An isoleucine on one strand of the target, a DUF6898 domain-containing protein from Alphaproteobacteria, offers its backbone for hydrogen bonding. Around it lie hydrophobic side chains, several glutamates and nearby loops. Our binder is an antibody Fv. Every structure and binding outcome here is a computed prediction, with no laboratory measurement behind it.

Target: MAVGKGEYIIEFVPVGNSMKVSVFDTETLTEVSIVGPVKASRLDLQKTAIQKMHYVLEKNKAEKIRAAQREPNKKRGIIV

Starting binder: VH: QVQLQESGPGLVKPSETLSLTCTVSGFSVSSFNVHWVRQAPGKGLEWLGVIFKNGDTRYNTPFTSRLTISVDTSKNQFSLKLSSVTAADTAVYYCARAKKLAFDHWGQGTLVTVSS VL: EIVLTQSPDFQSVTPKEKVTITCRASQSVDKNLHWYQQKPDQSPKLLIKHASTLQSGIPSRFSGSGSGTDFTLTINSLEAEDAATYYCQQASILPLTFGQGTKLEIK

Backbone model:
Amino acid sequence: MAVGKGEYIIEFVPVGNSMKVSVFDTETLTEVSIVGPVKASRLDLQKTAIQKMHYVLEKNKAEKIRAAQREPNKKRGIIV
Amino acid sequence: QVQLQESGPGLVKPSETLSLTCTVSGFSVSSFNVHWVRQAPGKGLEWLGVIFKNGDTRYNTPFTSRLTISVDTSKNQFSLKLSSVTAADTAVYYCARAKKLAFDHWGQGTLVTVSS
Amino acid sequence: EIVLTQSPDFQSVTPKEKVTITCRASQSVDKNLHWYQQKPDQSPKLLIKHASTLQSGIPSRFSGSGSGTDFTLTINSLEAEDAATYYCQQASILPLTFGQGTKLEIK
């Protein structure tokens, strides 16, 4: 498992006939949630929520890099 | 050096609110998650809840209607309030700092007795 | 909620012997299991984090192993100061939970 396996904390909250599954990355303070059927496998819901967390962390990282490249005092495209 | 110290009244009447303060030093309240854990006399450890470094909270299920954890960053203090207490809430209360959800520093604990 | 079951509940041990304490989780917690030592009238002290990583300042006679549901704390060559209650704690799924504790006593 890549970065974040075993570093996430997971919460299962039933809401009616649905299950809200939240994943917290305590390092970045990122929280993601999914909603699935309350009778679905908790393991499957957990995998889906972690996949979403991975996607969000990678998306946030890419946006931070693009924002840093737009700052006036940052190097842009210097290849040595 | 990291220190946590719990304080508050040692005696609380039934149906009232238990109110504790955790004063911290040696780390920024915005850099670490802080948990509250209690231990009834002669019993094991029970996790109560967490305040994350961004201010969000999560509580153990039996306490969701009665427990509030908060932070005052200007005072380097965390607070715990537990409403509608009974004798079952008699315990030593700890605040603890977590790193990757391992409690690497604990306060000394404070005994709270719920009695008329 | 994840139930952690420790074994034994109590053990009386001769100094210099090897001690093994087990913790079994009701569901997999991967390696997100920690061990604490608590002496009478003291707060818990972190010994082992993430199943097998020794906390800074803890003597090397302490070690941990396991993954998933079955975990072991080992004390090689027990010393008198190791008389205490030991707890495992899982950190995978909220609410965080502790084992019921294992009390070690010196003969």
């Amino acid at each position: 498992m890549a970065v974040g396996k075993g570093e996430y904390i997971i919460e299962f909250v039933p809401v009616g006939n649905s299950m809200k599954v939240s994943v917290f990355d305590t390092e970045t303070l990122t929280e993601v949630s999914i909603v699935g059927p309350v009778k679905a496998s908790r393991l499957d819901l957990q995998k889906t929520a972690i996949q979403k967390m991975h996607y969000v962390l990678e998306k946030n990282k890419a946006e931070k890099i693009r924002a840093a490249q737009r700052e006036p005092n940052k190097k842009r495209g210097i290849i040595v | 050096q990291v220190q946590l110290q719990e304080s508050g009244p040692g005696l609380v009447k039934p149906s009232e609110t238990l109110s504790l303060t955790c004063t911290v030093s040696g780390f920024s309240v915005s850099s670490f998650n802080v948990h509250w854990v209690r231990q009834a006399p002669g019993k094991g450890l029970e996790w109560l809840g967490v305040i994350f470094k961004n201010g969000d909270t999560r509580y153990n299920t039996p306490f969701t209607s009665r427990l509030t954890i908060s932070v005052d960053t200007s005072k380097n203090q965390f607070s715990l309030k537990l409403s509608s207490v009974t004798a079952a809430d008699t315990a030593v209360y700890y605040c603890a700092r977590a790193k990757k959800l391992a409690f690497d520093h604990w306060g000394q604990g404070t005994l709270v007795t719920v009695s008329s | 909620e994840i139930v952690l079951t420790q074994s034994p509940d109590f053990q009386s041990v001769t100094p210099k012997e090897k001690v093994t304490i087990t913790c079994r989780a009701s569901q997999s917690v991967d390696k997100n299991l920690h061990w604490y030592q608590q002496k009478p009238d003291q707060s818990p002290k972190l010994l082992i984090k993430h199943a097998s990583t020794l906390q800074s300042g803890i003597p090397s006679r302490f070690s941990g192993s396991g993954s998933g549901t079955d975990f072991t704390l080992t004390i090689n060559s027990l010393e008198a100061e190791d008389a205490a209650t030991y707890y495992c704690q899982q950190a995978s799924i909220l609410p965080l939970t502790f084992g019921q504790g294992t009390k070690l006593e010196i003969k």

H: and L: mark the binder's heavy and light chains, each numbered sequentially, and target residues have no prefix. At the start, CDR-L3 pairs with the backbone of that isoleucine, I10, while CDR-H3 meets E7 and I9. CDR-H2 covers F24 and L29, with H:R58 forming salt bridges to E11 and E31.

## Candidate 1: CDR-L1

Does L:D30→Y weaken or strengthen binding to the target? Neither; predicted binding is steady. The aspartate has no lasting partner, whereas the tyrosine lies against G4 and hydrogen bonds to Q46. Meanwhile H:K53 loses its bond to the E27 backbone, which may offset the gain. The starting design remains the current lead.

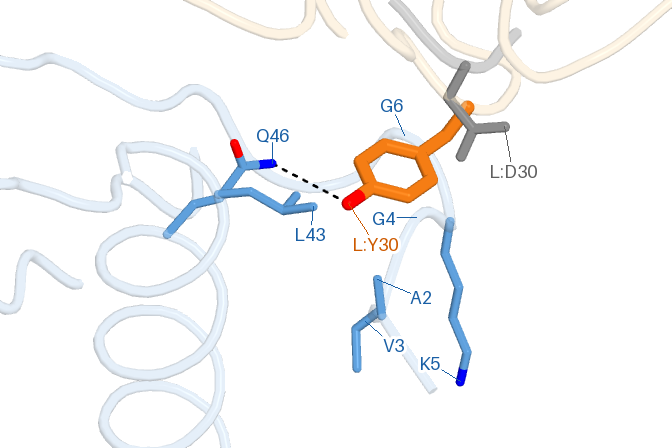
L:D30→Y near G4 and Q46, with the old side chain gray, the new one orange and target residues blue. Only one of the repeated predictions is pictured each time, with dashes for its possible hydrogen bonds; the text goes by what most predictions agree on, which may be fewer bonds.

## Candidate 2: a ring in CDR-H2

Is this binder improved by H:N54→Y? It appears not; predicted binding worsens. The asparagine rests against L29, but the tyrosine cannot be placed reliably. The ring may fit poorly here, though we have no contacts to confirm that.

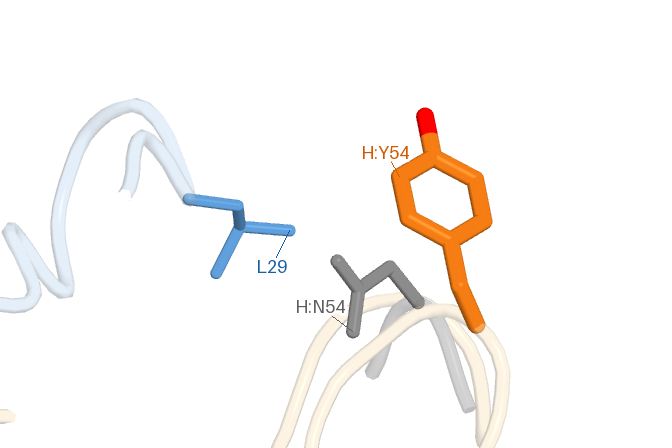
H:N54→Y beside L29.

## Candidate 3: leucine in CDR-L3

Is the L:S92→L variant worth pursuing? Yes, it is predicted to bind better. Serine holds I10 only backbone to backbone; leucine keeps that bond and also packs against the residue. Burying these hydrophobic surfaces together probably explains the gain, and L:H50 also settles against K5. This becomes the current lead.

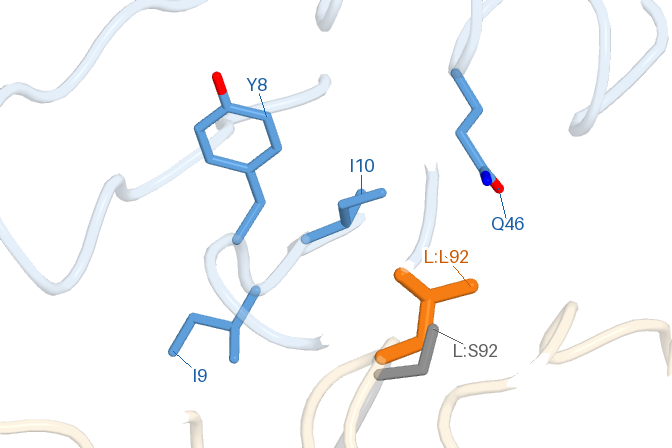
L:S92→L with Y8, I9, I10 and Q46.

## Candidate 4: lysine to arginine

How would you characterise the effect of H:K53→R? Neutral: computed binding is essentially unaltered. Both long, positive side chains lie along L29 and bond to the E27 backbone. Arginine also reaches the T26 backbone and H:K100 meets E7, but the light chain loses contacts with K5 and G6. We keep lysine.

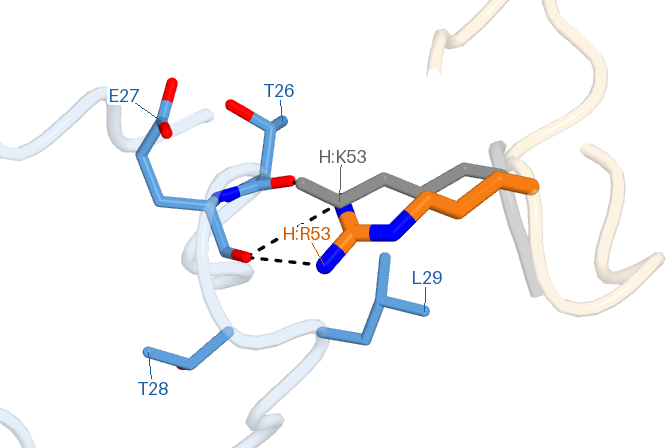
H:K53→R with T26, E27 and L29.

## Candidate 5: glutamines and a tyrosine

What would you expect from H:N54→Q + L:D30→Y + L:L92→Q? Expect much weaker binding. H:Q54 only grazes L29, and L:Y30 trades faint contact with V3 and G4 for faint contact with L43 and Q46. L:Q92 keeps the I10 backbone bond and adds one to Y8, but gives up leucine's packing. Poorer cover of I10 and L29 is a plausible cause, though we cannot apportion the loss.

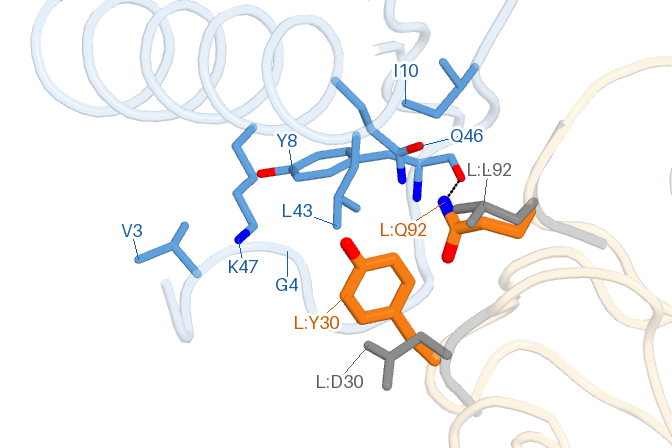
L:L92→Q and L:D30→Y with Y8, I10, L43 and Q46.

## Candidate 6: smaller side chains

Would H:F52→L + H:R58→T + L:N32→G bind better or worse than the current lead? Far worse, by prediction. The binder shifts, and H:L52 meets F24 and T26 where phenylalanine met I9. H:T58 touches I9, giving up F24 and the salt bridges to E11 and E31, while L:G32 loses asparagine's bonds to the G4 and G6 backbones. Leaving those glutamates unpaired probably hurts, but no substitution is isolated here.

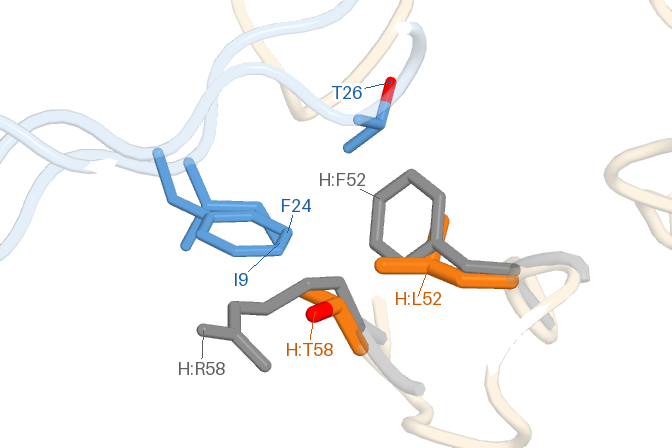
H:F52→L and H:R58→T with I9, F24 and T26, the old binder laid onto the new pose.

## Candidate 7: CDR-H1 and CDR-L3

Does H:N33→H + L:A91→S weaken or strengthen binding? It strengthens it in the prediction. H:N33 only brushes T26 and L29, whereas histidine sits against T26 and hydrogen bonds to its backbone, as a polar ring can. L:S91, like alanine, hardly reaches Y8 and I9, and some light-chain contacts with K5 and G6 disappear. The contacts point toward histidine without proving it responsible. Both substitutions enter the current lead.

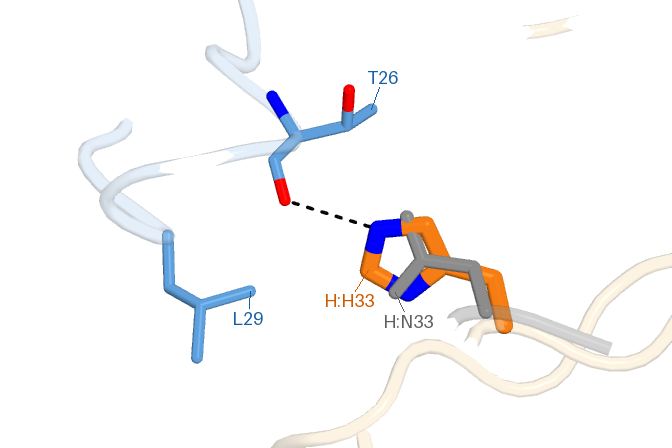
H:N33→H with T26 and L29.

## Candidate 8: across three loops

Is the binder improved by H:H33→Q + H:K100→R + L:I93→F? It appears not; modelled binding worsens sharply. H:Q33 still touches T26 but loses the backbone bond, and H:K53 loses its bond to E27. H:R100 adds a salt bridge to its E7 contact, and L:F93 spreads from F12 onto I10 and Q46. These additions apparently cannot make up for the lost bonds or an ill-fitting ring.

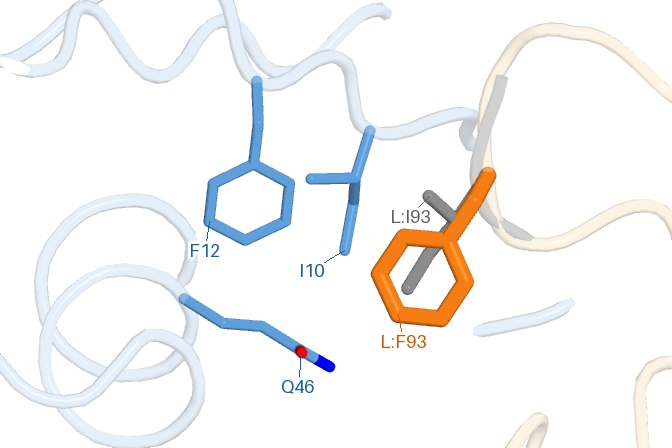
L:I93→F with I10, F12 and Q46.

## Candidate 9: CDR-H1 and CDR-H3

Is H:V34→L + H:K100→G worth pursuing? No, it is predicted to bind worse. Neither residue at H:34 engages the target. H:K100 lies against E7, while glycine, lacking a side chain, scarcely reaches E7 or T26. H:F52 also leaves I9, and H:K53 releases the E27 backbone. Lost packing and a more flexible loop may both contribute.

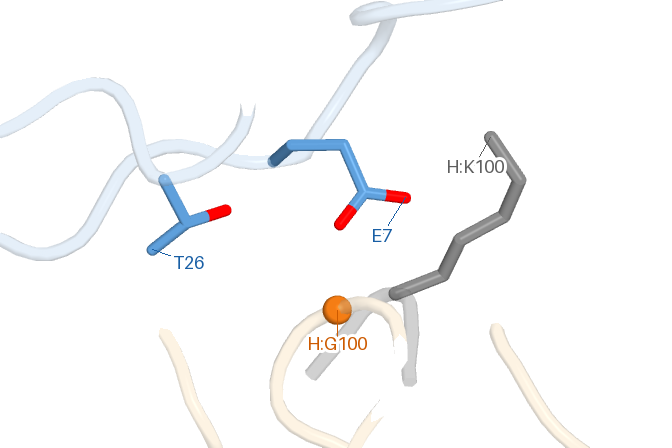
H:K100→G with E7 and T26.

## Candidate 10: a hydroxyl and a charge

What is the effect of H:F32→Y + H:N54→D? Unfavourable: computed binding suffers. Neither ring at H:32 makes lasting contact, and aspartate rests on L29 just as asparagine does, so the contacts do not explain it. Perhaps a negative charge is unwelcome near a surface bearing E27 and E31.

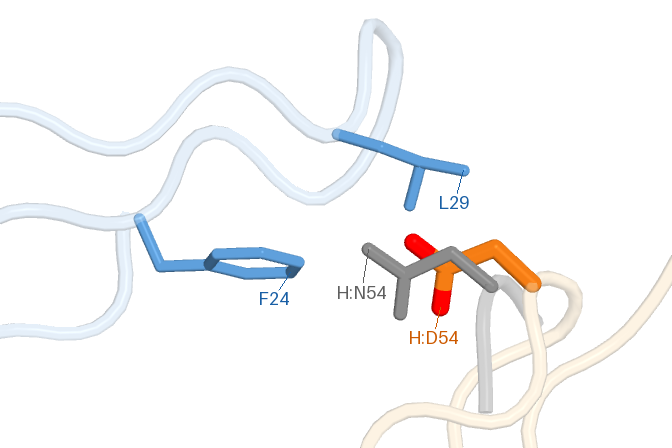
H:N54→D with F24 and L29.

## Candidate 11: arginine in a new setting

What would you expect from H:K53→R now that H:H33 is present? Expect roughly unchanged binding. Arginine reproduces lysine's bond to the E27 backbone and its contact with L29, while H:F52 slips off F24. The two cations seem interchangeable, and the current lead stands.

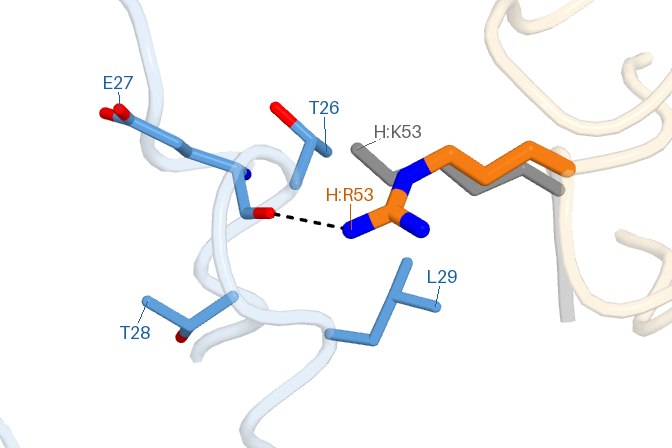
H:K53→R beside the stretch from T26 to L29.

## Candidate 12: serine in CDR-L1

Would L:N32→S bind better or worse than the current lead? Neither; the prediction is about the same. By now the asparagine merely skims K5, so there is presumably little to lose when serine makes no lasting contact. We keep asparagine.

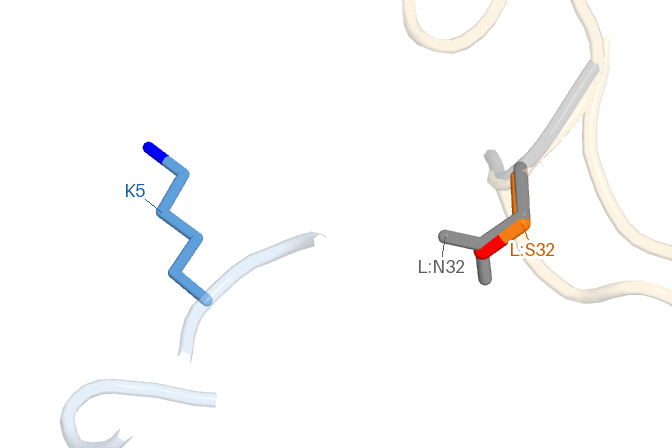
L:N32→S near K5.

## Candidate 13: threonine, glycine and valine

Does H:N54→T + H:L101→G + L:I93→V weaken or strengthen binding? It greatly weakens predicted binding. Threonine preserves contact with L29, and valine with F12. But H:L101 nestles among E7, I9 and T26, whereas glycine only grazes G6. H:H33 also loses its T26 backbone bond, although H:K53 gains one. The missing leucine is the likeliest cause, but it is not tested alone.

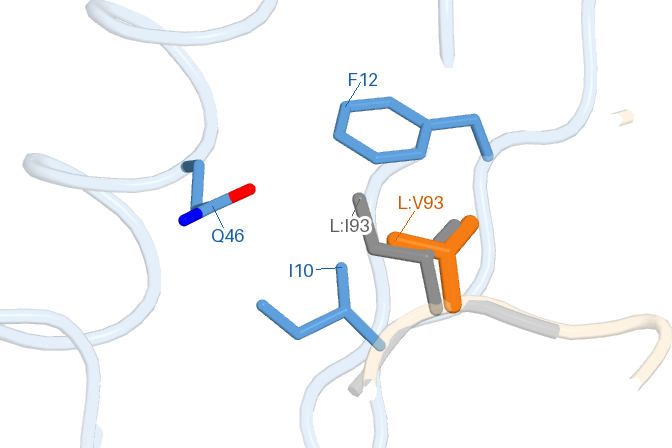
L:I93→V with I10, F12 and Q46.

## Candidate 14: tryptophan in CDR-L3

Is the binder improved by L:I93→W? It appears not; predicted binding falls steeply. Isoleucine touches only F12, while tryptophan covers I10, F12 and Q46, so more contact need not mean a better fit. The bulky ring may strain the loop, whose neighbouring residues pair with the I10 backbone.

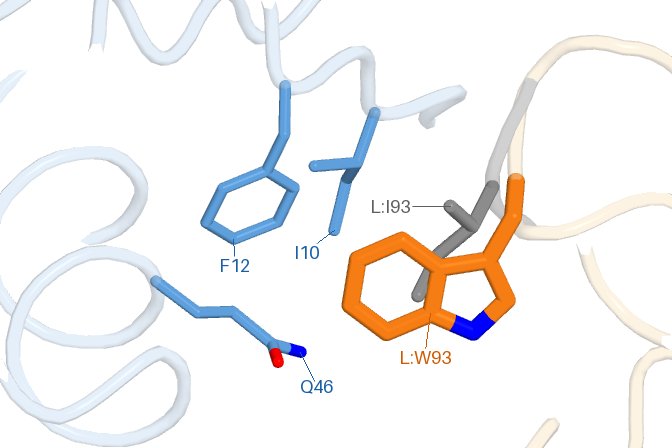
L:I93→W with I10, F12 and Q46.

## Candidate 15: CDR-H2 and CDR-H3

Is H:K53→R + H:D56→N + H:F103→W worth pursuing? Yes, it is computed to bind better, though the contacts do not show why. Arginine keeps lysine's hold on E27 and L29, H:56 and H:103 have no lasting partners before or after, and H:F52 leaves F24. Since arginine alone is neutral, the other substitutions probably matter. Asparagine removes a negative charge that lies near E31 in the starting design, and tryptophan might brace CDR-H3. All three enter the current lead.

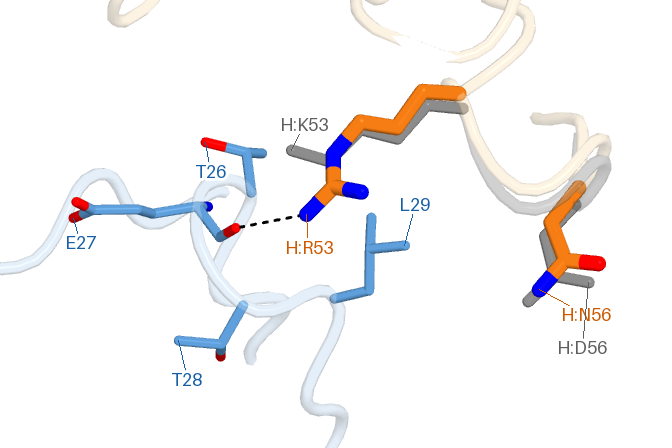
H:K53→R and H:D56→N with T26, E27 and L29.

## Candidate 16: reversions and an aspartate

How would you characterise H:H33→N + H:N54→D + L:S91→A? Unfavourable: modelled binding suffers. H:N33 gives up histidine's packing and backbone bond at T26, while contacts at H:54 and L:91 stay as they are. H:L101 leaves E7, although H:F52 gains L29 and H:R53 bonds to T26. The result fits both the loss of histidine and the added charge, and cannot separate them.

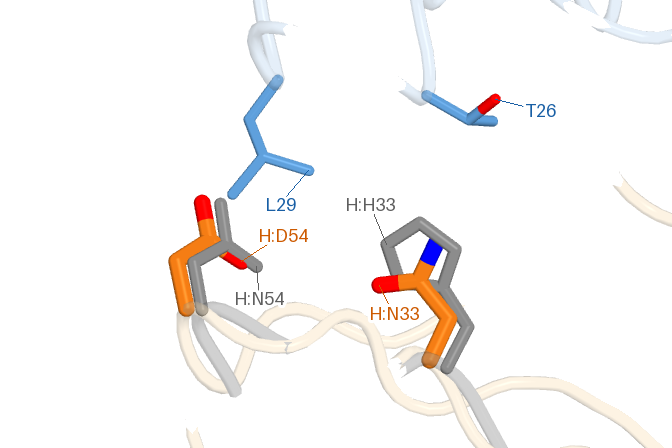
H:H33→N and H:N54→D with T26 and L29.

## Candidate 17: along the target strand

What would you expect from L:S91→Y + L:L94→I? Expect weaker binding, most likely. Tyrosine engages Y8 and I9 no more than serine does, and isoleucine keeps leucine's contacts with I9, E11 and the I10 backbone. H:K100 even gains a salt bridge to E27. The contacts leave the loss unexplained, though added bulk or branching could disturb the loop.

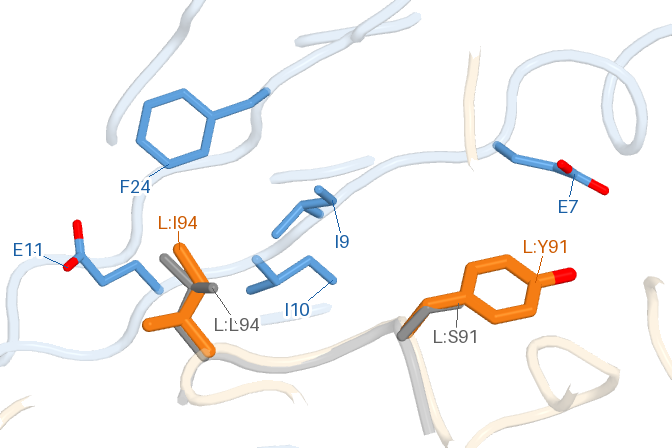
L:L94→I and L:S91→Y with I9, I10 and E11.

## Candidate 18: a ring and an isomer

Would H:R53→Y + L:I93→L bind better or worse than the current lead? Far worse, by prediction. Tyrosine retains arginine's contacts with E27 and L29, leucine touches I10 as well as F12, and L:H50 gains a bond to E7. None of this accounts for the drop; losing a positive charge or reshaping L:93 might.

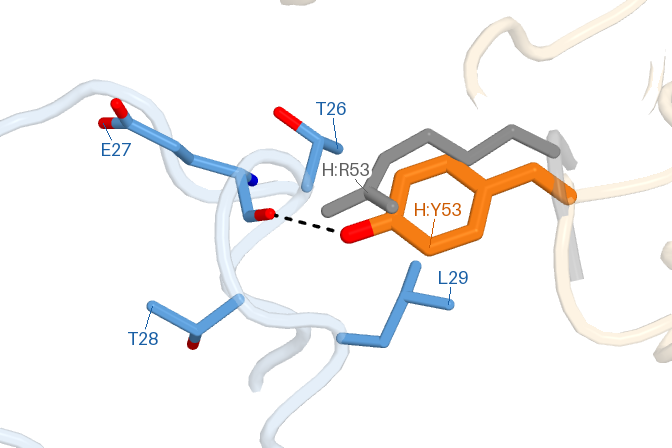
H:R53→Y with T26, E27 and L29.

## What does this target want?

Candidate 15 is the best overall, predicted to bind far better than the start. It carries H:N33→H + H:K53→R + H:D56→N + H:F103→W + L:A91→S + L:S92→L.

Final binder: VH: QVQLQESGPGLVKPSETLSLTCTVSGFSVSSFHVHWVRQAPGKGLEWLGVIFRNGNTRYNTPFTSRLTISVDTSKNQFSLKLSSVTAADTAVYYCARAKKLAWDHWGQGTLVTVSS VL: EIVLTQSPDFQSVTPKEKVTITCRASQSVDKNLHWYQQKPDQSPKLLIKHASTLQSGIPSRFSGSGSGTDFTLTINSLEAEDAATYYCQQSLILPLTFGQGTKLEIK

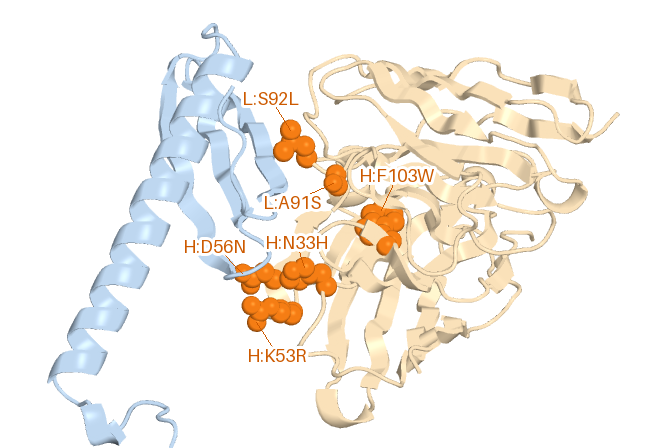
The final complex, with the target pale blue, the binder pale orange and side chains that differ from the start as orange spheres.

The predictions favour a CDR-L3 that pairs with the I10 backbone and covers the strand with aliphatic side chains: L:L92 on I10, L:I93 on F12, and L:L94 on I9 and E11. Leucine at L:92 is the only gain traced to a single substitution.

On the heavy chain, they favour hydrophobic H:F52 and H:L101 over I9 and T26, histidine at H:33 bonding to the T26 backbone, and a small neutral amide at H:54 against L29. Positive residues suit this acidic site: H:R58 between E11 and E31, H:K100 beside E7, and lysine or arginine at H:53. Much of this rests on grouped substitutions, so treat it as inference.

The single substitutions in CDR-L1 make little predicted difference. The predictions disfavour large rings at L:93 and H:54 and, less certainly, a negative charge at H:54 or trimming H:R58, H:K100 or H:L101.